# Substitutions in a minibinder against a lactoylglutathione lyase family enzyme

The target is a catechol 2,3-dioxygenase-like lactoylglutathione lyase family enzyme from Actinomycetes.

Target sequence: MSVTSLYPVLMSRDVDAAASFYRDVIGFETTFESDWYVSLRLGAFELAILAYDHSTVPAGYRELPRGVIVNLEVGDVDAVHKQLAGRTGMNVVLPLRDEDFGQRHFIVAAPDGVLLDIIQPVAPSEDYASAYAQP

Starting binder sequence: SMAALYEKFLQQPEVQQLLQQIAQGQGEPDNNELQMIQLIRRFAWEQGMTLEEAQELWQMAQELMRELRRQAEERGLGPEQQRQQQQ

Computed backbone of the complex, before any changes:
């Protein structure tokens, strides 16, 4: 199997609102749009928004996303947090923090039940690194 | 130019196969439309097209799909007529 592209298609109750969030709040660029399907790009990475009940979705699967976290690794999570925390309506569901296993991150709620985990890789804590470095 | 991009887009085998499918009255219309959108998305990415260029390509592709569908229906090959034949 030779994969030439990988991108999630996130089902949405309101395609315009979801696309606007990824474009205007997160900084994706719209690369195609219609009433029921929007394609977006951020650097080399893509995602798309699809009306959850569109006839192209198989019967029995026409639902909003559940149990989905989209990870965005960034160079400077503090700068991203400062930029986003001042926006009206931003829902930060996990405040900015360091994790012992080597992440500094925060999580925001995106439309339709998707979580965005915005992550800067950092060194693990000394205690955590010592626990895993020992044979 | 858009004329050159459109010609290059149409030369792709997957695009030709979809257009032939539509011309033969095959496939559900919404599925054909999604398939075209996905082909345009991929092509626009590969060519570094702006949103405006991709939307223009989509408008041109939509017109072609509508014309092919109209011609197929004139020859009795539309999905509506296929459903009626199964009764």
């Amino acid at each position: 199997m030779s994969v030439t592209s990988l991108y999630p298609v996130l089902m949405s109750r309101d395609v315009d609102a979801a696309a606007s969030f990824y474009r205007d709040v997160i900084g994706f660029e719209t690369t195609f749009e219609s009433d029921w399907y929007v394609s977006l790009r951020l650097g080399a990475f893509e995602l798309a928004i699809l009306a959850y009940d569109h006839s192209t979705v198989p019967a029995g699967y026409r639902e909003l996303p559940r149990g989905v976290i989209v990870n965005l690794e960034v160079g400077d999570v503090d700068a991203v947090h400062k930029q986003l925390a001042g926006r009206t309506g931003m829902n930060v569901v996990l405040p900015l923090r360091d994790e012992d296993f080597g992440q500094r991150h925060f999580i925001v709620a995106a439309p339709d039940g998707v979580l965005l985990d915005i992550i800067q890789p950092v060194a693990p804590s000394e205690d955590y690194a010592s626990a895993y470095a020992q044979p | 130019s858009m004329a050159a991009l459109y010609e290059k887009f149409l030369q792709q085998p997957e695009v030709q196969q979809l257009l032939q499918q539509i011309a033969q009255g095959q496939g559900e219309p919404d599925n054909n439309e999604l398939q075209m959108i996905q082909l345009i998305r991929r092509f626009a990415w590969e060519q570094g097209m702006t949103l405006e260029e991709a939307q223009e390509l989509w408008q041109m592709a939509q017109e072609l799909m509508r014309e092919l569908r109209r011609q197929a229906e004139e020859r009795g090959l539309g999905p509506e007529q296929q459903r009626q034949q199964q009764q």

All structures and binding outcomes here are computed rather than measured.

## L34A/A54I

Binder Leu34, on helix 3, rests against target Trp36, Tyr37 and Thr56, while Ala54, on helix 4, grazes Thr31. Applied to the starting design, L34A/A54I is predicted to disfavor binding. The variant cannot be placed reliably and is dropped. Alanine may be too short to reach the aromatic rings, though Ile54 could also contribute.

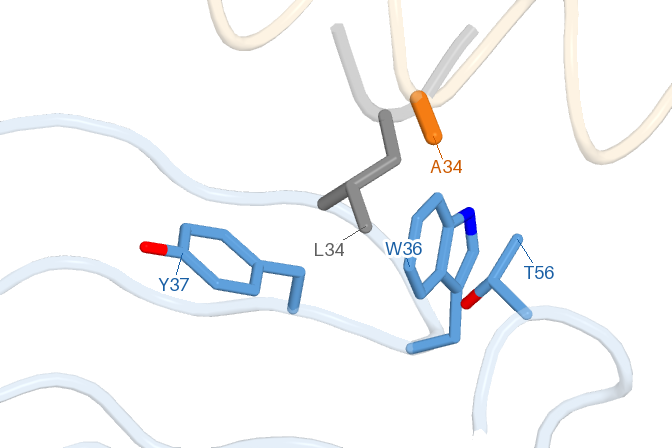
L34A beside target Trp36, Tyr37 and Thr56, with the old side chain gray, the new one orange and target residues blue. Dashes in these pictures mark polar contacts in a single prediction; the text goes by what most predictions agree on, which may be fewer bonds.

## N31H/A44V

On helix 3, binder Asn31 brushes target Thr56, and Ala44 has no consistent partner. When N31H/A44V is applied, contact with the target is expected to strengthen. His31 lies against Thr56 and Val44 just reaches Thr31, so both may add buried surface. This variant becomes the working design.

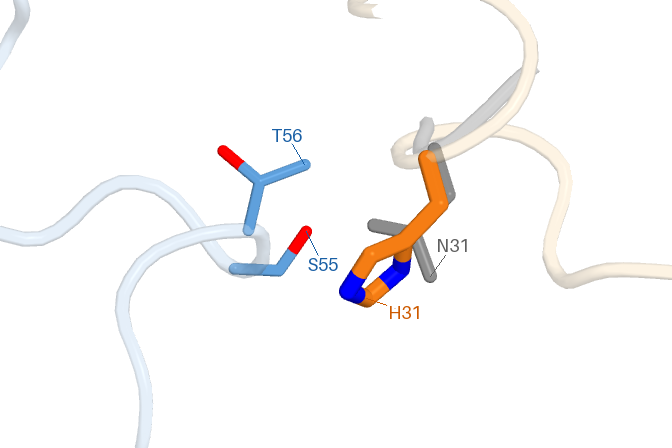
N31H near target Ser55 and Thr56.

## R41H/R69W

Binder Arg41, on helix 3, hydrogen-bonds to target Tyr7 and forms a salt bridge with Glu46; Arg69 lies outside the interface. The predicted effect of R41H/R69W is reduced engagement. With the binding mode uncertain, neither substitution can be singled out, and the working design stands.

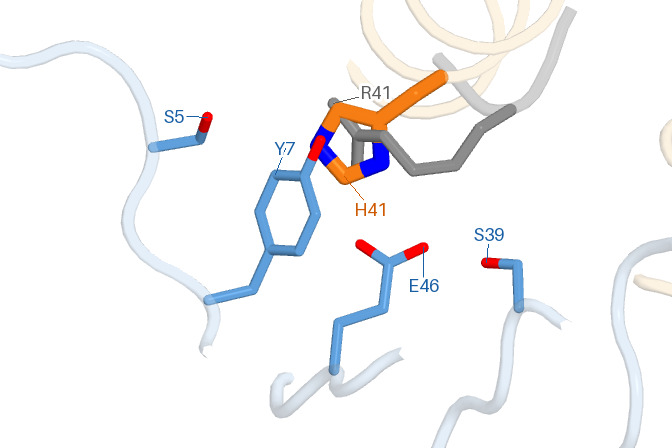
R41H with target Ser5, Tyr7, Ser39 and Glu46.

## L34Q/R41M

Binder Leu34 covers target Trp36 and Tyr37, and Arg41 engages Tyr7 and Glu46. The modeling suggests that L34Q/R41M greatly loosens binding. No dependable arrangement emerges, and the pair is discarded. It plausibly mismatches both sites, putting an amide against aromatic rings and a nonpolar chain beside a carboxylate.

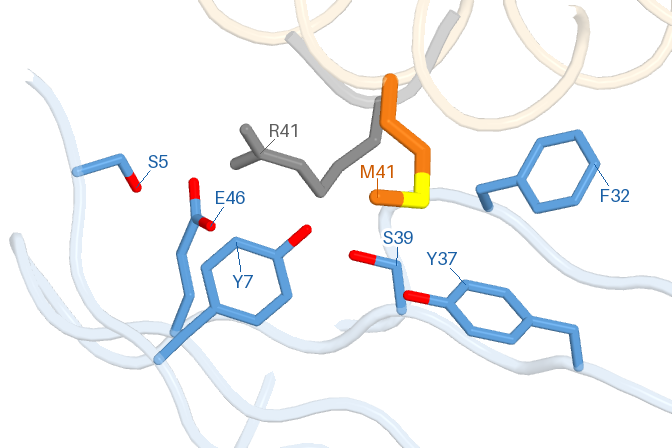
R41M among target Tyr7, Phe32, Tyr37, Ser39 and Glu46.

## H31F/R41H/Q55H

Binder His31 touches target Thr56, Arg41 pairs with Glu46, and Gln55, on helix 4, hydrogen-bonds to the Glu33 backbone. With H31F/R41H/Q55H, the binder is predicted to bind much less tightly. Its position is too uncertain to reveal why, and the substitutions are set aside.

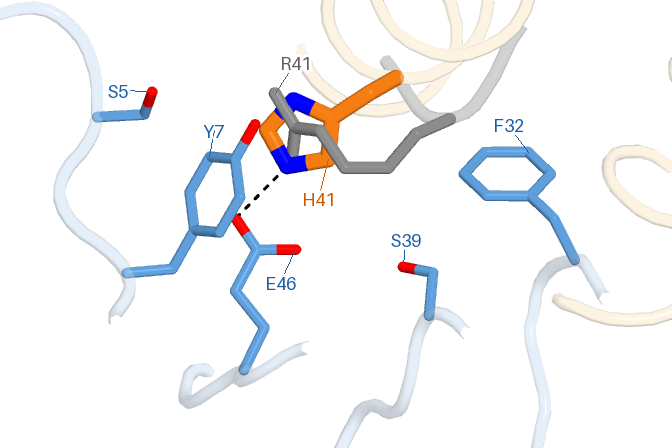
R41H near target Tyr7, Phe32, Ser39 and Glu46.

## I37M/Q55W

Binder Ile37 nestles against target Phe32, Trp36 and Tyr37, while Gln55 meets Glu33. Applied to the working design, I37M/Q55W is predicted to disfavor binding. The complex is poorly defined, and neither change is kept. Flexible methionine may fit the aromatic cluster less well, or tryptophan may crowd its site.

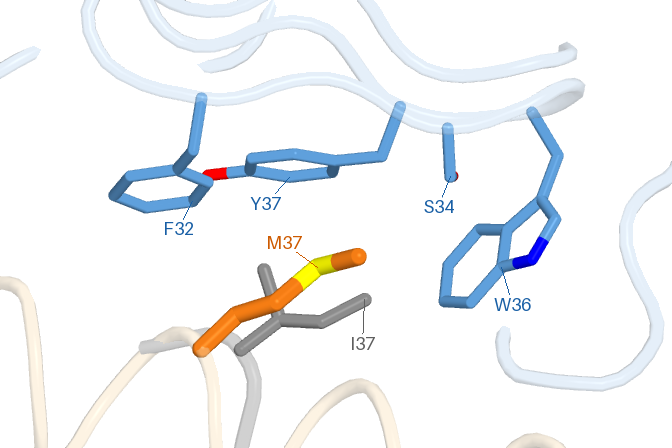
I37M beside target Phe32, Ser34, Trp36 and Tyr37.

## L51N/Q55V/W58M

Along helix 4, binder Leu51 lies across target Thr30, Thr31 and Phe32, Gln55 bonds to Glu33, and Trp58 touches Phe32. When L51N/Q55V/W58M is applied, predicted binding stays about the same. Asn51 hydrogen-bonds to target Glu29 and Arg41, Asn51 and Val55 contact Thr31, and Met58 still meets Phe32. New polar contacts may offset lost packing. The working design is unchanged.

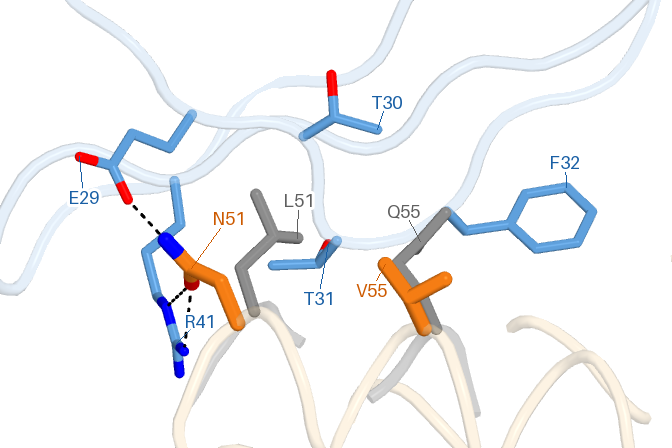
L51N and Q55V with target Glu29, Thr30, Thr31, Phe32 and Arg41, the old binder superimposed on the new pose.

## Q38S/V44F

Binder Gln38 and Val44 lightly touch target Tyr7 and Thr31, respectively. Q38S/V44F reduces predicted engagement. Ser38 loses contact, Phe44 presses on target Thr31 and Arg41, and binder Gln55 loses its bond to Glu33. The bulky ring may shift the helices, although serine's role is untested. The variant is dropped.

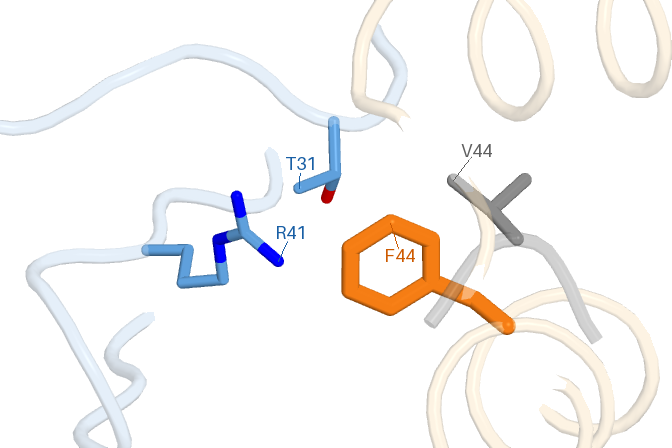
V44F beside target Thr31 and Arg41.

## R41N/Q55M

Binder Arg41 reaches target Tyr7 and Glu46, and Gln55 bonds to the Glu33 backbone. The modeled complex suggests that R41N/Q55M tightens binding. Asn41 hydrogen-bonds to Thr31, Ser39 and Glu46, while Met55 lies against Glu33. A compact polar group may suit these strand residues well enough to replace the salt bridge, but the substitutions share the credit. This becomes the working design.

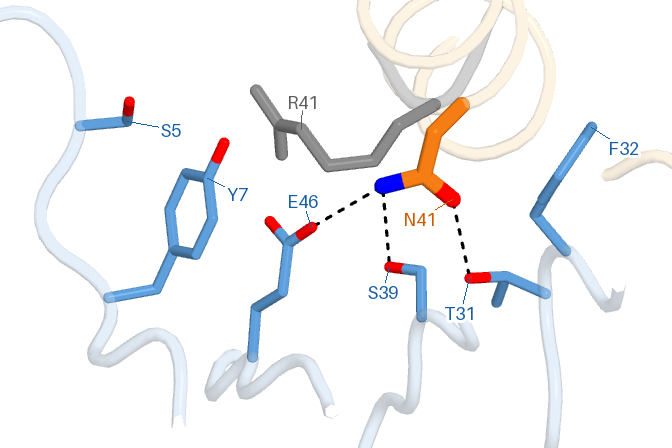
R41N among target Tyr7, Thr31, Phe32, Ser39 and Glu46.

## N41H/W45M/Q71E

Binder Asn41 bonds to target Thr31, Ser39 and Glu46; Trp45 covers target Arg41, Ala44, Phe45 and Glu46; Gln71 has no lasting contact. With N41H/W45M/Q71E, the binder is predicted to bind far more tightly, and all three are carried forward.

His41 keeps asparagine's hydrogen bonds and also packs against the same partners. Met45 contacts target Arg41 and Glu46, Glu71 stays clear, and binder Gln38 gains a hydrogen bond to Tyr37. Histidine also appeared in the less favorable R41H variants, so its value probably depends on context, perhaps on the methionines at 45 and 55.

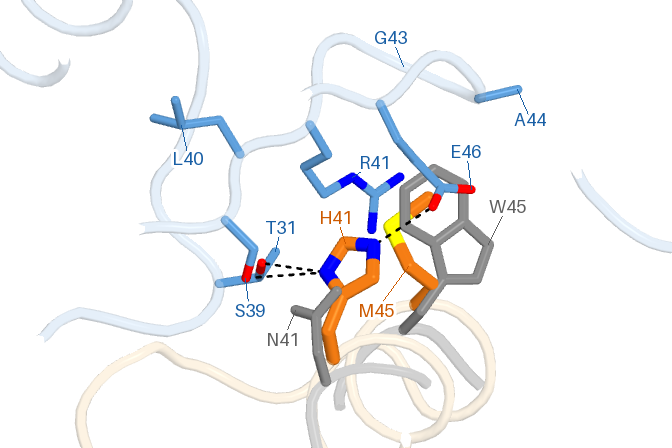
N41H and W45M with target Thr31, Ser39, Arg41, Ala44 and Glu46.

## A61M/Q85R

Neither binder Ala61, on helix 4, nor Gln85, on helix 5, steadily touches the target. Applied to the working design, A61M/Q85R is predicted to be binding-neutral. The new side chains also stay off the interface, which probably explains the result. They are not retained.

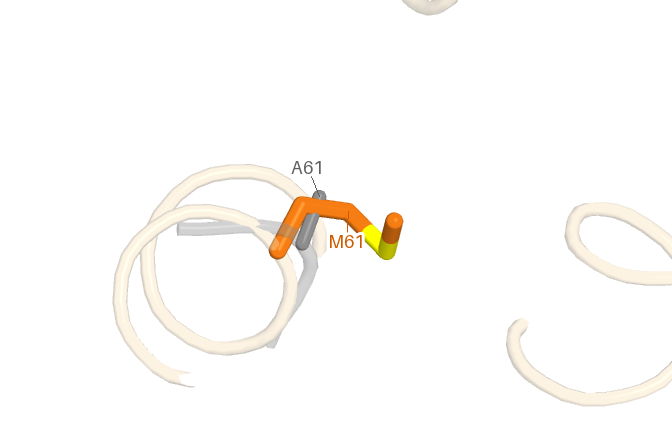
A61M, with no target residue close enough to draw.

## M2I/M55Q/E74R

Binder Met55 now rests on target Phe32 and Glu33; Met2 and Glu74 lie outside the interface. When M2I/M55Q/E74R is applied, modeled binding weakens sharply. None of the new residues holds a contact, and the binder's His41 and Gln38 lose their bonds to target Ser39 and Tyr37. Losing methionine's packing is the likeliest cause. The working design stands.

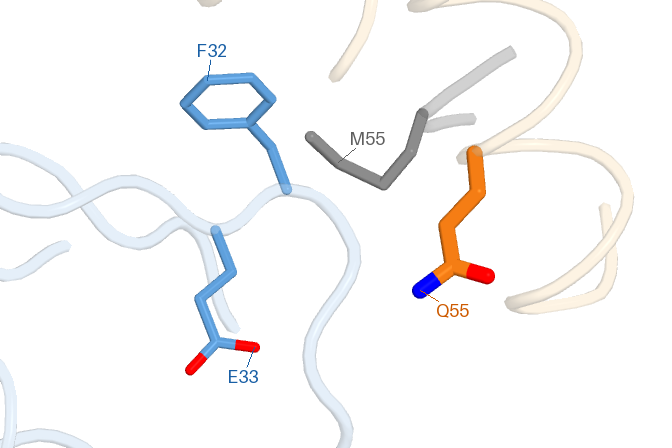
M55Q beside target Phe32 and Glu33.

## M55Q/Q85R

This variant replaces binder Met55, the partner of target Phe32 and Glu33, along with the noncontacting Gln85. The predicted effect of M55Q/Q85R is greatly reduced engagement, and it is discarded. Gln55 only skims those residues, and the bonds to Ser39 and Tyr37 again disappear. Since Q85R was tolerated alongside A61M, M55Q is probably responsible.

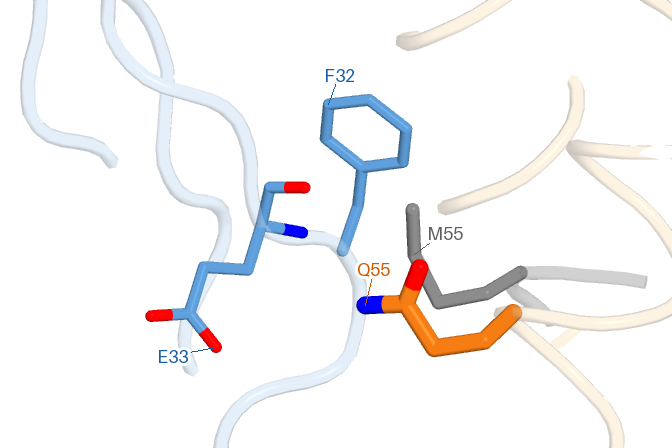
M55Q near target Phe32 and Glu33.

## N32H/M55Q

Binder Asn32, on helix 3, has no regular partner, whereas Met55 contacts target Phe32 and Glu33. The modeled complex suggests that N32H/M55Q loosens binding considerably. His32 makes no steady contact, and Gln55 recovers its hydrogen bond to the Glu33 backbone. That bond apparently cannot replace methionine's nonpolar surface. Neither substitution is kept.

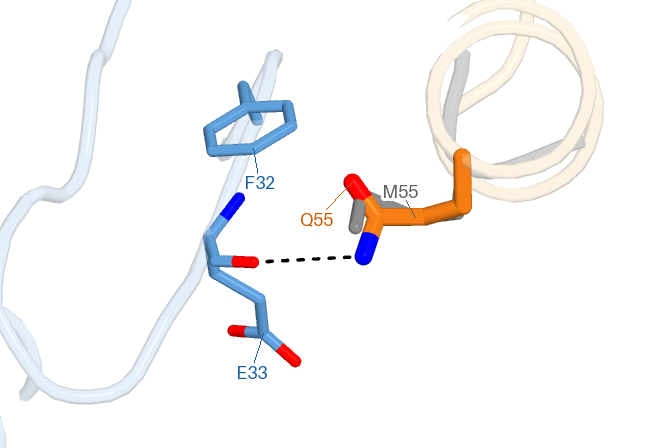
M55Q with target Phe32 and Glu33.

## M55Q/E74R

Binder Met55, against target Phe32 and Glu33, is exchanged together with Glu74, away from the interface. With M55Q/E74R, the binder is expected to bind far less tightly. Neither new residue engages the target, and binder Leu51 slips off Phe32, suggesting that Met55 helps seat helix 4. This variant is also dropped.

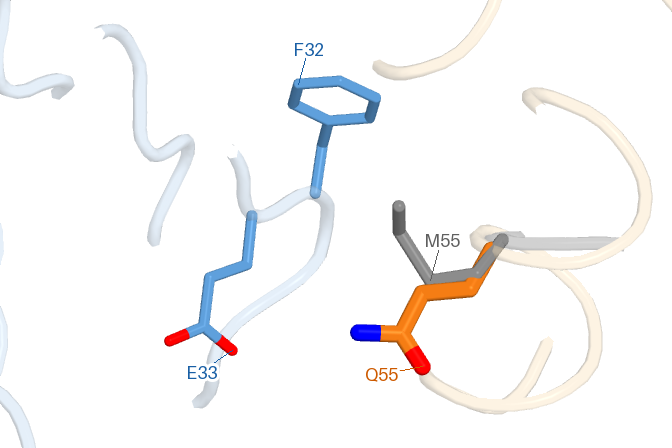
M55Q alongside target Phe32 and Glu33.

## H41N/L51Y

Binder His41 bonds to target Thr31, Ser39 and Glu46, and Leu51 touches Thr30 and Phe32. Applied to the working design, H41N/L51Y is predicted to strongly disfavor binding. Asn41 bonds only to Thr31, and Tyr51 lies on Thr30 and Thr31 without Phe32. Asparagine reached Ser39 and Glu46 earlier, so tyrosine's bulk may be disturbing the fit. The pair is set aside.

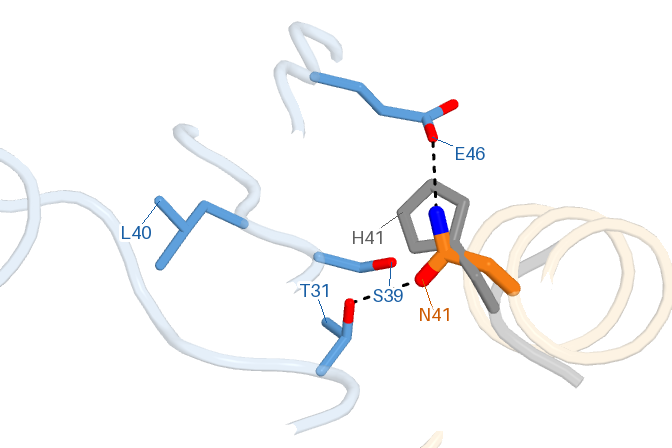
H41N with target Thr31, Ser39, Leu40 and Glu46.

## Q12N/M55Q

Binder Gln12 sits in a loop off the interface, and Met55 meets target Phe32 and Glu33. When Q12N/M55Q is applied, contact with the target is expected to weaken greatly. Asn12 stays clear, Gln55 merely brushes Glu33, and binder Gln38 loses its bond to Tyr37. The similar outcomes of all the M55Q variants implicate the missing methionine. The working design stands.

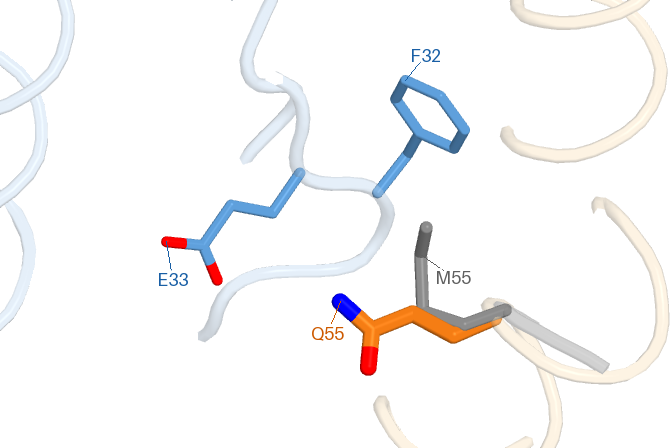
M55Q next to target Phe32 and Glu33.

## E33Y/Q38L/V44I

Binder Glu33 leans on target Trp36, Gln38 hydrogen-bonds to Tyr37, and Val44 touches Thr31. E33Y/Q38L/V44I greatly reduces predicted engagement and is not adopted. No trustworthy binding mode is found. Leucine cannot make glutamine's hydrogen bond, but crowding at 33 or 44 could also matter.

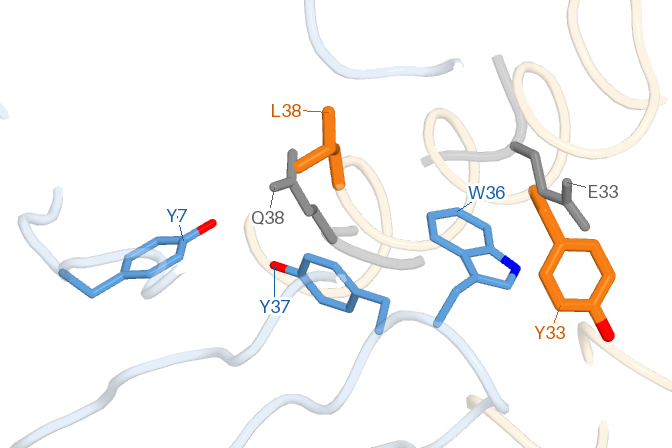
Q38L and E33Y near target Tyr7, Trp36 and Tyr37.

## What the target wants from a binder

The best design carries N31H/R41H/A44V/W45M/Q55M/Q71E. Its interface is modeled with confidence, and its predicted binding is far better than the starting design's.

Final binder sequence: SMAALYEKFLQQPEVQQLLQQIAQGQGEPDHNELQMIQLIHRFVMEQGMTLEEAMELWQMAQELMRELRREAEERGLGPEQQRQQQQ

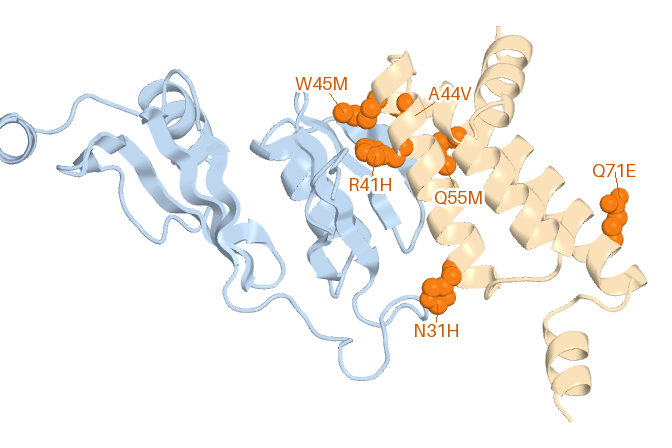
The final complex, with the target pale blue, the binder pale orange and side chains that differ from the start as orange spheres.

The predictions favor nonpolar side chains over the target's aromatic patch: binder Leu34 and Ile37 against Trp36 and Tyr37, with Ile37, Leu51, Met55 and Trp58 around Phe32. Met55 has the clearest support, although the set Asn51, Val55 and Met58 was tolerated in an earlier background.

At target Thr31, Ser39 and Glu46, they favor a compact hydrogen-bonding residue at binder position 41, with histidine best in the company of Met45 and Met55. Around the edges, binder Asp30 and Gln38 hydrogen-bond to Ser55 and Tyr37, while His31, Glu33 and Val44 touch Thr56, Trp36 and Thr31.

The predictions argue most firmly against returning position 55 to glutamine. More tentatively, because these substitutions came in combinations, they discourage small or polar residues at 34, replacing Gln38, and aromatic bulk at 44 or 51.